# Redesigning a minibinder for NudC domain-containing protein 2

The target was NudC domain-containing protein 2.

Target sequence: MSAPFEERSGVVPCGTPWGQGYQTLEEVFIEVQVPPGTRAQDIQCGLQSRHVALAVGGREILKGKLFDSTIADEGTWTLEDRKMVRIVLTKTKRDAANCWTSLLESEYAADPWVQDQMQRKLTLERFQKENWGLNSSSCT

Starting binder sequence: DFEEDLKEIQLALARGRSGRTRRRRTLFRYVRRFIRRMRRRMRRELRNAGDSERRAIRRRYRRYYRRLKQLADAAGVEIDMTGFLRVDDRQ

Computed backbone of the complex, before any changes:
Amino acid sequence: MSAPFEERSGVVPCGTPWGQGYQTLEEVFIEVQVPPGTRAQDIQCGLQSRHVALAVGGREILKGKLFDSTIADEGTWTLEDRKMVRIVLTKTKRDAANCWTSLLESEYAADPWVQDQMQRKLTLERFQKENWGLNSSSCT
Amino acid sequence: DFEEDLKEIQLALARGRSGRTRRRRTLFRYVRRFIRRMRRRMRRELRNAGDSERRAIRRRYRRYYRRLKQLADAAGVEIDMTGFLRVDDRQ
């Protein structure tokens, strides 16, 4: 079973036709399924502060304006196990109130229940990072 | 510095050579975090450097990146080279 520190473990994923996305307070993760045999040379990936573009084998998978800004120089992608591209972006706004409710400004929005779960997860993460060990009420 | 981080990744690779499950996922996590930390520090150093210092800084970090890429390739992790080379093109 996966360790508790893996990006997918303990997160609230939002499904898409090509894979899924999820987030933490500081990062956004985009996981894209690719055909078996895909190599890094088949991948064109542009990561900018407010934009993402990914094409695999010349076929555009994802392109558009991100929900919110990211730190361009910290964006990375990896081709993992020759079957998945994982893109990791660093948020510029890391407040729990800054939950990405969609991946792009106009696409890949989570349904309301998933959005609520994402928000709850980020709120708990914020609390744990700042005040771990403190007894606090359940008020927000 | 990053020498201890690279040693940690190398040890993780040795432990997870056959691991296509939990150990490989841990390796991917280390690789991504290492890249991010390396870029962040390089950006900071370049921001505070003069022209002669900038070349030496880029050379040092490129060496770290090459070592990471060799380790990652051995583990079947293909990493983004272009993003690293783009950190702060300003003179």

All structures and outcomes described here were predicted by computation, and none was measured in an experiment.

## 1. D88M

Methionine replaced Asp88 in the binder's fourth helix, and the candidate came out behind the starting design in the prediction. The aspartate had made no steady contact with the target, yet with methionine the binder could not be placed reliably. The contacts did not explain why. The starting design remained the incumbent, the best design so far.

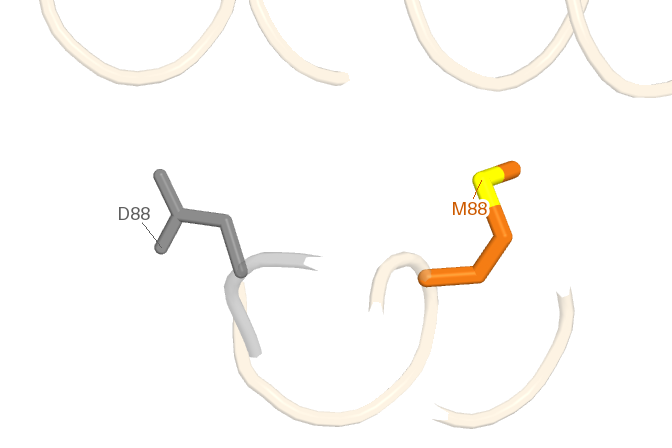
D88M laid onto the earlier pose, with the old side chain gray and the new one orange; target residues, blue in other close-ups, are too distant to appear. Each close-up shows one of several predicted models, with close polar atoms joined by dashes; the text follows the consensus of the predictions, so the two can differ.

## 2. F28D

With aspartate in place of Phe28 in helix 2, the design was expected to be a weaker binder. The phenylalanine ring had rested against the target's Glu80 and Asp81, whereas the new candidate had no dependable pose. Removing that packing and putting a negative charge beside acidic residues probably both hurt. Phe28 stayed.

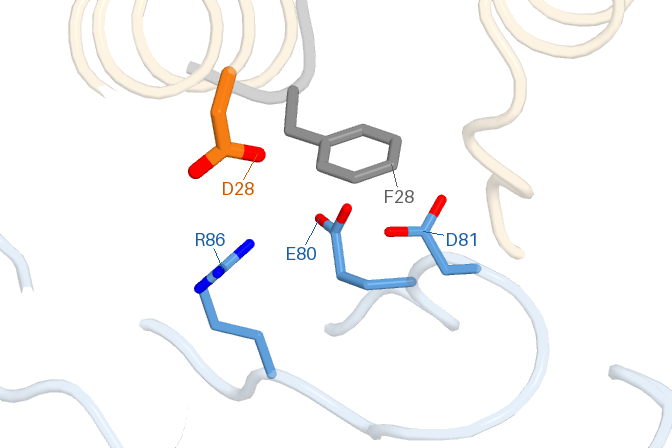
F28D beside the target's Glu80, Asp81 and Arg86.

## 3. R32H

Changing Arg32 in helix 2 to histidine put the candidate ahead in the prediction. The arginine had formed a salt bridge with the target's Glu80 and touched Arg86 and Val88, but this brought its positive charge close to that of Arg86. Histidine hydrogen-bonded to the target's Thr76 and Thr78 and nestled against those threonines, Trp77, Arg86 and Val88.

A compact, mostly neutral ring that can donate and accept hydrogen bonds plausibly suited these strands better than a long cation. The pose shifted, and the binder's Glu78 lost its salt bridge to the target's Arg82. R32H became the incumbent.

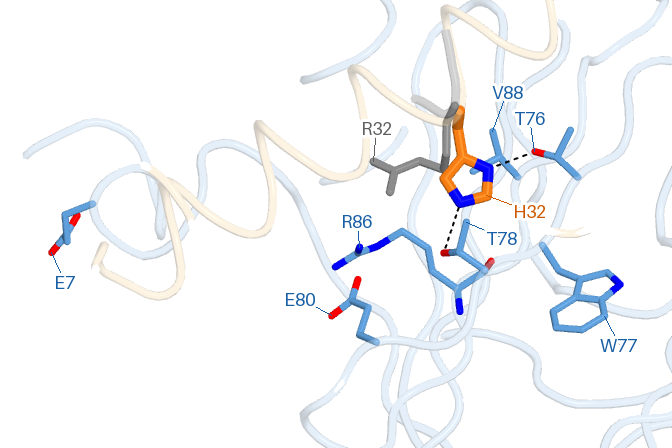
R32H among the target's Thr76, Trp77, Thr78, Glu80, Arg86 and Val88.

## 4. R39K

Lysine took the place of Arg39, farther along helix 2, and predicted binding was about the same. Arginine had hydrogen-bonded to the backbone of the target's Gly75, while lysine reached the backbone of Asp73. The binder's His32 also lost contact with the target's Arg86. The new hydrogen bond apparently served as well as the old, and Arg39 was retained.

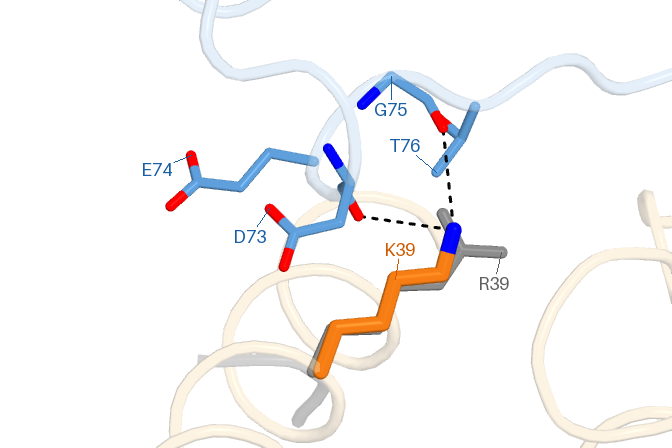
R39K near the target's Asp73, Glu74, Gly75 and Thr76.

## 5. R25S

Shortening Arg25 in helix 2 to serine left the candidate level with the incumbent in the prediction. The arginine had paired with the target's Glu31 while sitting near the like-charged Arg86. Serine made no lasting contact. Losing an attraction and a repulsion together may have balanced out, and the substitution was not kept.

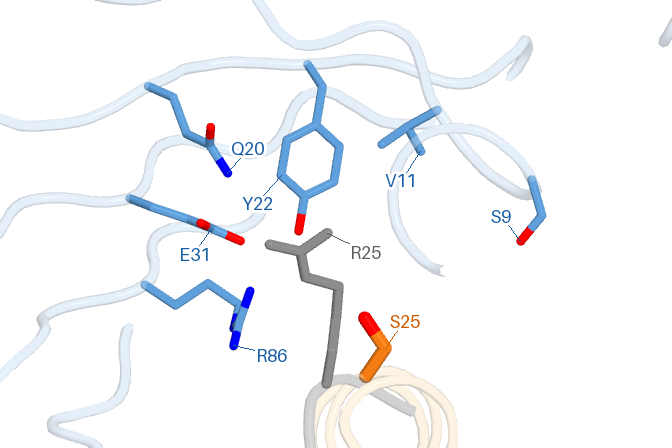
R25S with the target's Val11, Tyr22, Glu31 and Arg86.

## 6. I79M

Ile79, on the binder's strand, became methionine, with little change in expected binding. Isoleucine had leaned on the target's Thr78, and methionine only grazed Trp77 and Thr78. Since looser contact carried no evident cost, this side chain's packing probably contributed little. The incumbent kept isoleucine.

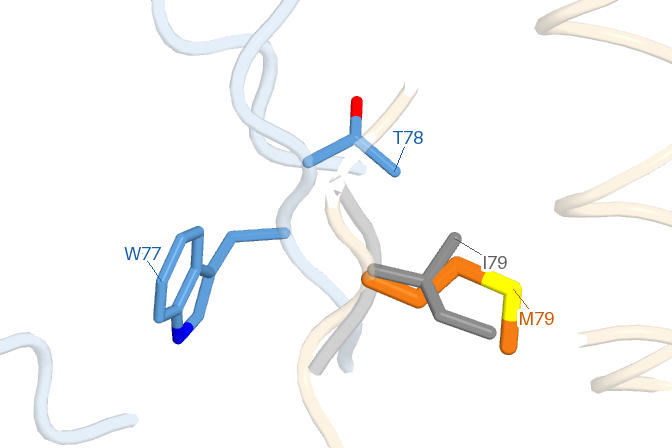
I79M next to the target's Trp77 and Thr78.

## 7. R29Q

A candidate with glutamine for Arg29 in helix 2 was predicted to bind about as well as the incumbent. Neither side chain engaged the target consistently in this pose, so removing the charge broke no stable interaction across the interface. Arg29 stayed.

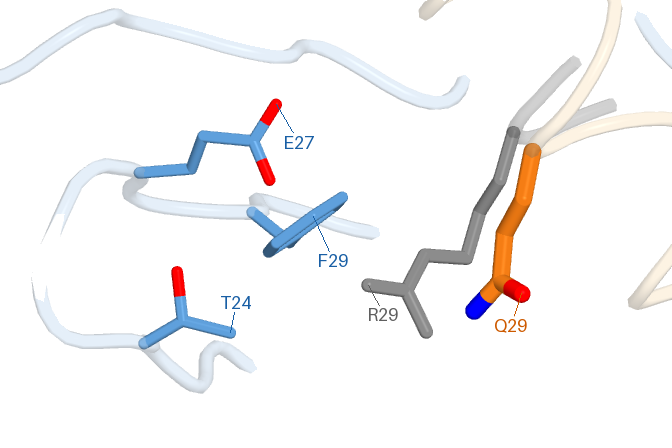
R29Q with the target's Thr24, Glu27 and Phe29.

## 8. F28M

Methionine replaced Phe28 in helix 2, and the result was expected to be a much stronger binder. In the incumbent, the ring had lain against the target's Glu80 and Arg86. Methionine kept those contacts and also reached Thr78, perhaps because a flexible, unbranched chain could follow the surface more closely than a rigid ring.

The pose shifted too. The binder's Arg24 and Arg33 gained salt bridges to the target's Glu80 and Glu27, respectively, and its Arg25 settled against the target's Val11, although its Arg40 stopped packing against Glu74. The benefit therefore may have come partly from reseating the helix. R32H/F28M became the incumbent.

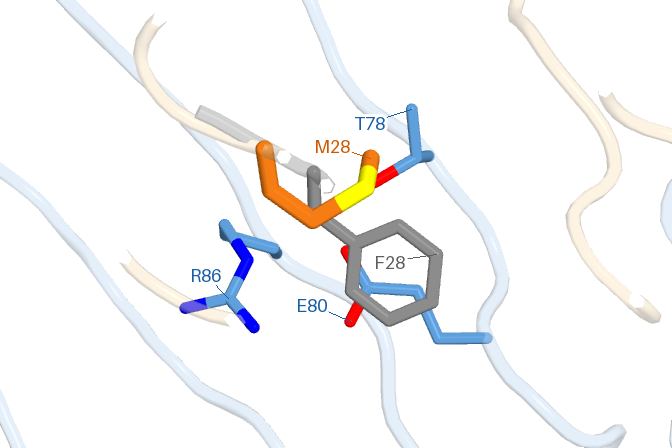
F28M beside the target's Thr78, Glu80 and Arg86.

## 9. F84Y

Turning Phe84 in helix 4 into tyrosine made no appreciable difference to the prediction. With or without the added hydroxyl, the ring had no steady target contact. Elsewhere, the binder's Glu78 gained a salt bridge to the target's Arg39, but that brought no overall advantage, and the substitution was set aside.

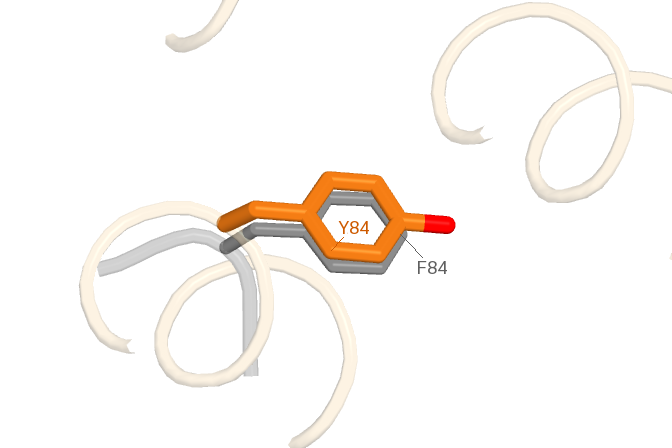
F84Y, with no target residue near enough to be drawn.

## 10. R43K

When Arg43 in helix 2 became lysine, the candidate roughly tied with the incumbent in the prediction. Arginine had rested against the target's Asp73, and lysine formed a salt bridge with it. Either long, positive side chain seemed acceptable beside this acidic residue. Arg43 was retained.

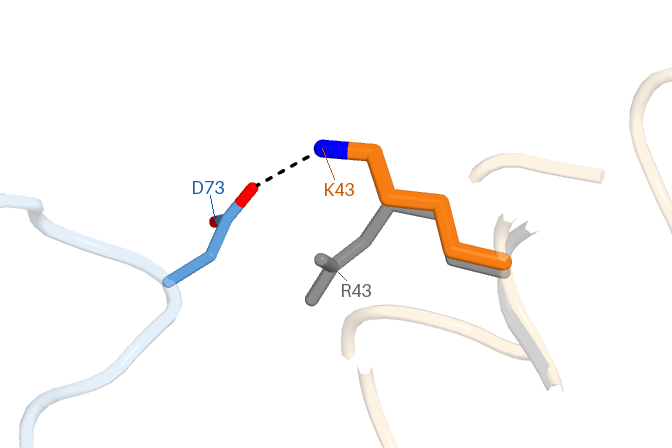
R43K next to the target's Asp73.

## 11. R29L

Leucine was substituted for Arg29 in helix 2, and the candidate fell behind in the prediction. In the incumbent's pose, Arg29 now touched the target's Phe29, and leucine did likewise. The binder's Arg40 also came near the target's Arg94, a possible source of repulsion, though not an established cause. Offering the aromatic ring a hydrophobic partner was evidently not enough, and leucine was dropped.

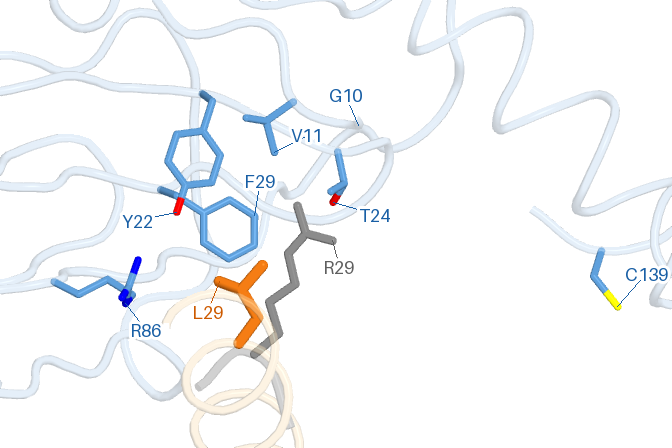
R29L among the target's Val11, Tyr22, Thr24 and Phe29.

## 12. M28I

Exchanging Met28 in helix 2 for isoleucine gave what was expected to be a much weaker binder. Isoleucine still met the target's Glu80 and Arg86 but no longer reached Thr78. Salt bridges also disappeared from the binder's Arg24, Arg33 and Arg36 to the target's Glu80, Glu27 and Glu74, respectively.

Isoleucine is hydrophobic and similar in volume to methionine, but it is shorter and branches next to the backbone. The comparison suggested that reach and shape mattered here beyond hydrophobicity alone. Met28 stayed.

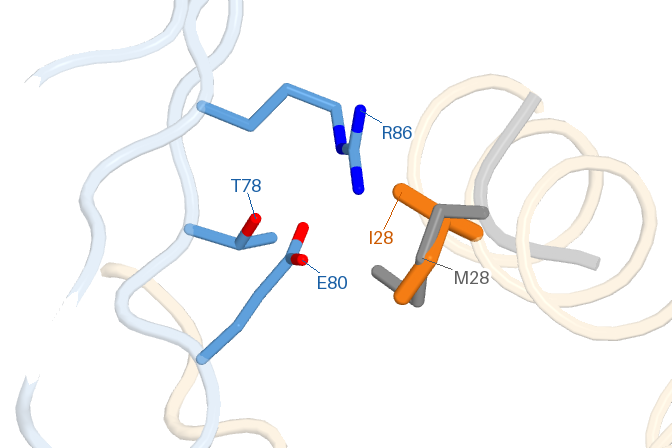
M28I beside the target's Thr78, Glu80 and Arg86.

## 13. V77I

Val77 on the binder's strand was enlarged to isoleucine, and predicted binding held about steady. Both residues sat against the target's Thr78 and Glu80, so the extra carbon fitted without finding a new partner. The incumbent kept valine.

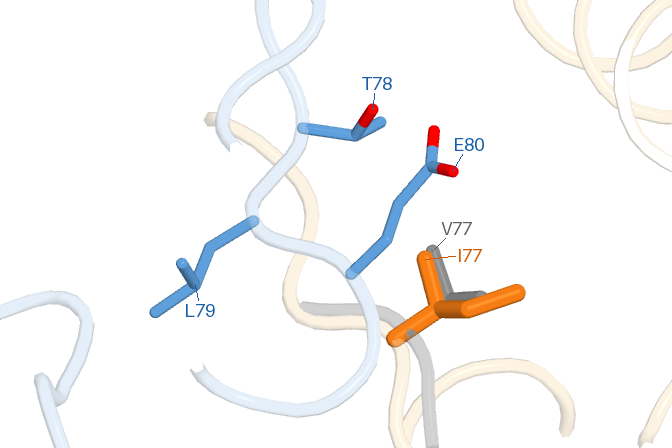
V77I along the target's Thr78, Leu79 and Glu80.

## 14. R36A

Trimming Arg36 in helix 2 to alanine left the candidate behind in the prediction. Arginine had formed salt bridges with the target's Glu27 and Glu74. Alanine still touched Glu74 but had no charge to offer either glutamate, which probably accounted for the decline. Arg36 was retained.

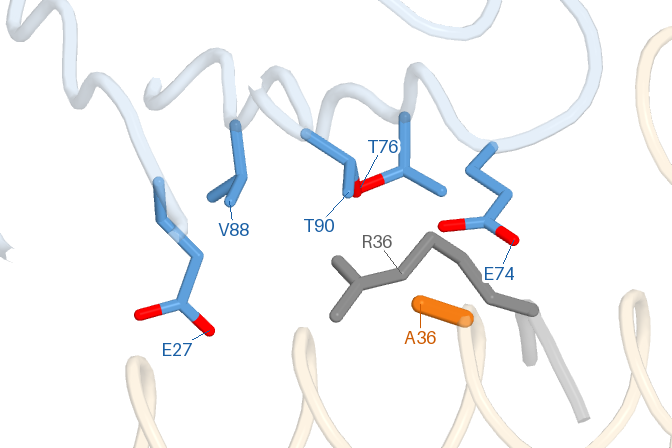
R36A with the target's Glu27, Glu74, Thr76, Val88 and Thr90.

## 15. R55E

Glutamate replaced Arg55 in helix 3, and the design was expected to bind much as before. Neither residue held a contact with the target, which likely explained why even a charge reversal was tolerated. The substitution was not carried forward.

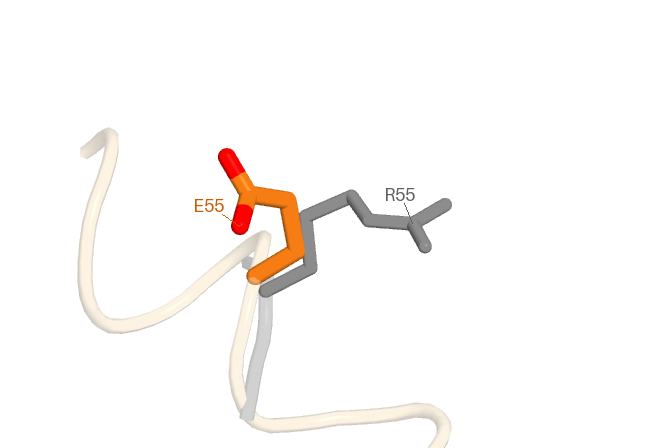
R55E, with no target residue within drawing range.

## 16. I79E

With glutamate in place of Ile79 on the strand, the candidate was expected to be a weaker binder. In this pose, both side chains only brushed the target's Trp77 and Thr78, so the contacts gave no clear reason. Because methionine had been tolerated here earlier, one possibility was that a nonpolar residue helped support the binder's own strand. Ile79 stayed.

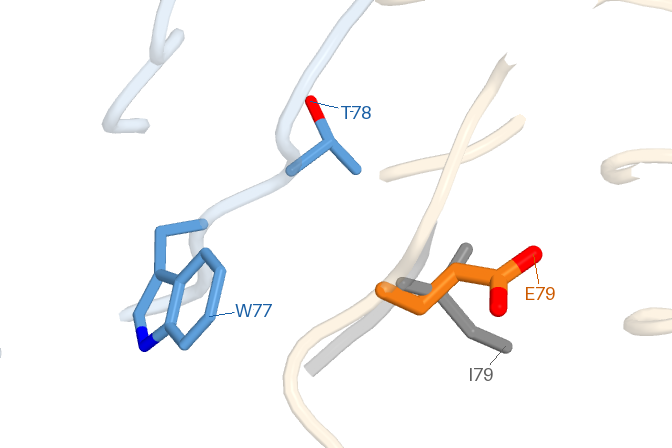
I79E next to the target's Trp77 and Thr78.

## 17. R29V

Valine at the position of Arg29 in helix 2 came out about even with the incumbent in the prediction. It preserved the contact with the target's Phe29. The binder's Arg24 and Arg36 lost their respective salt bridges to the target's Glu80 and Glu74, while its Arg36 and Arg40 gained packing against Glu27 and Glu74, respectively.

The binder's Arg40 also approached the target's Arg94, just as it had with R29L, so that repulsion alone was unlikely to explain leucine's result. Valine was not adopted.

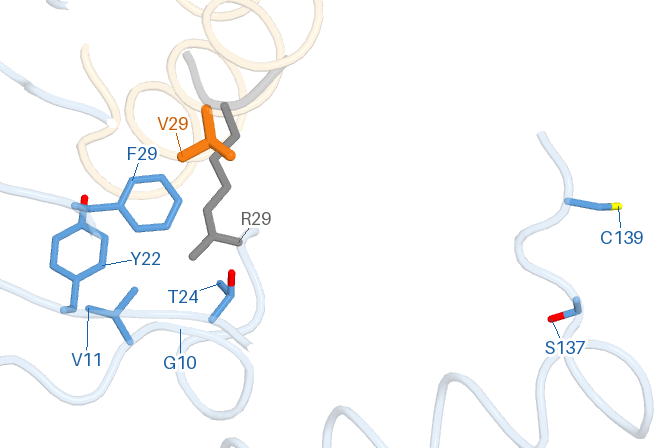
R29V among the target's Val11, Tyr22, Thr24 and Phe29.

## 18. T26H

Swapping Thr26 in helix 2 for histidine left expected binding essentially unchanged. Neither the small hydroxyl-bearing side chain nor the larger ring found a stable partner on the target, and the incumbent stood.

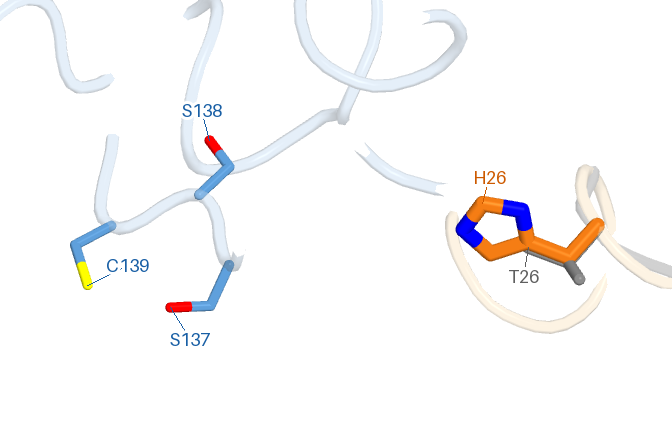
T26H near the target's Ser137, Ser138 and Cys139.

## The resulting design

The best design overall was R32H/F28M, which was expected to be a much stronger binder than the start and had a confidently predicted interface.

Final binder sequence: DFEEDLKEIQLALARGRSGRTRRRRTLMRYVHRFIRRMRRRMRRELRNAGDSERRAIRRRYRRYYRRLKQLADAAGVEIDMTGFLRVDDRQ

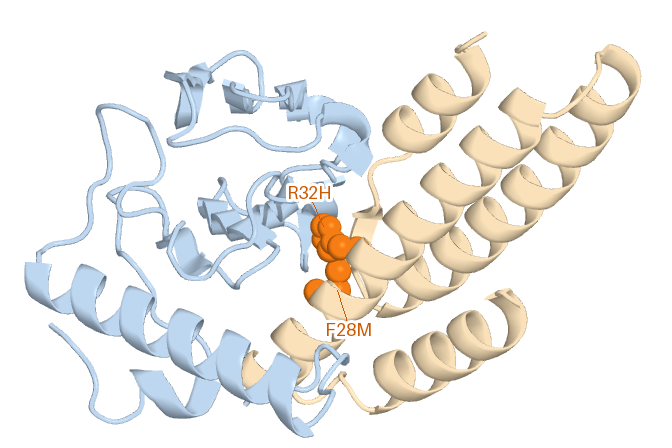
The whole final complex, with the target pale blue, the binder pale orange and the substituted His32 and Met28 side chains as orange spheres.

## What this target wants from a binder

The predictions favored a helix lying across the target's strands, with binder positions 28 and 32 fitted to the surface around the target's Thr78 and Arg86. At 32, histidine did better than arginine, probably by hydrogen-bonding to the target's Thr76 and Thr78 while easing charge repulsion. At 28, long, flexible methionine was the best of the residues tried.

Around this center, the predictions favored positive side chains facing the target's acids. The clearest case was the binder's Arg36, paired with Glu27 and Glu74. Its Arg24, Arg33 and Arg40 also formed salt bridges, though they were never substituted, and lysine served as well as arginine at 39 and 43. Alongside the helix, the binder's Gly76, Glu78 and Asp80 made backbone hydrogen bonds to the target's Asp81, Leu79 and Trp77, with alternative nonpolar side chains tolerated at binder positions 77 and 79.

The predictions disfavored aspartate or isoleucine at 28, alanine at 36 and glutamate at 79. For reasons the contacts left unclear, they also argued against leucine at 29 and methionine at 88.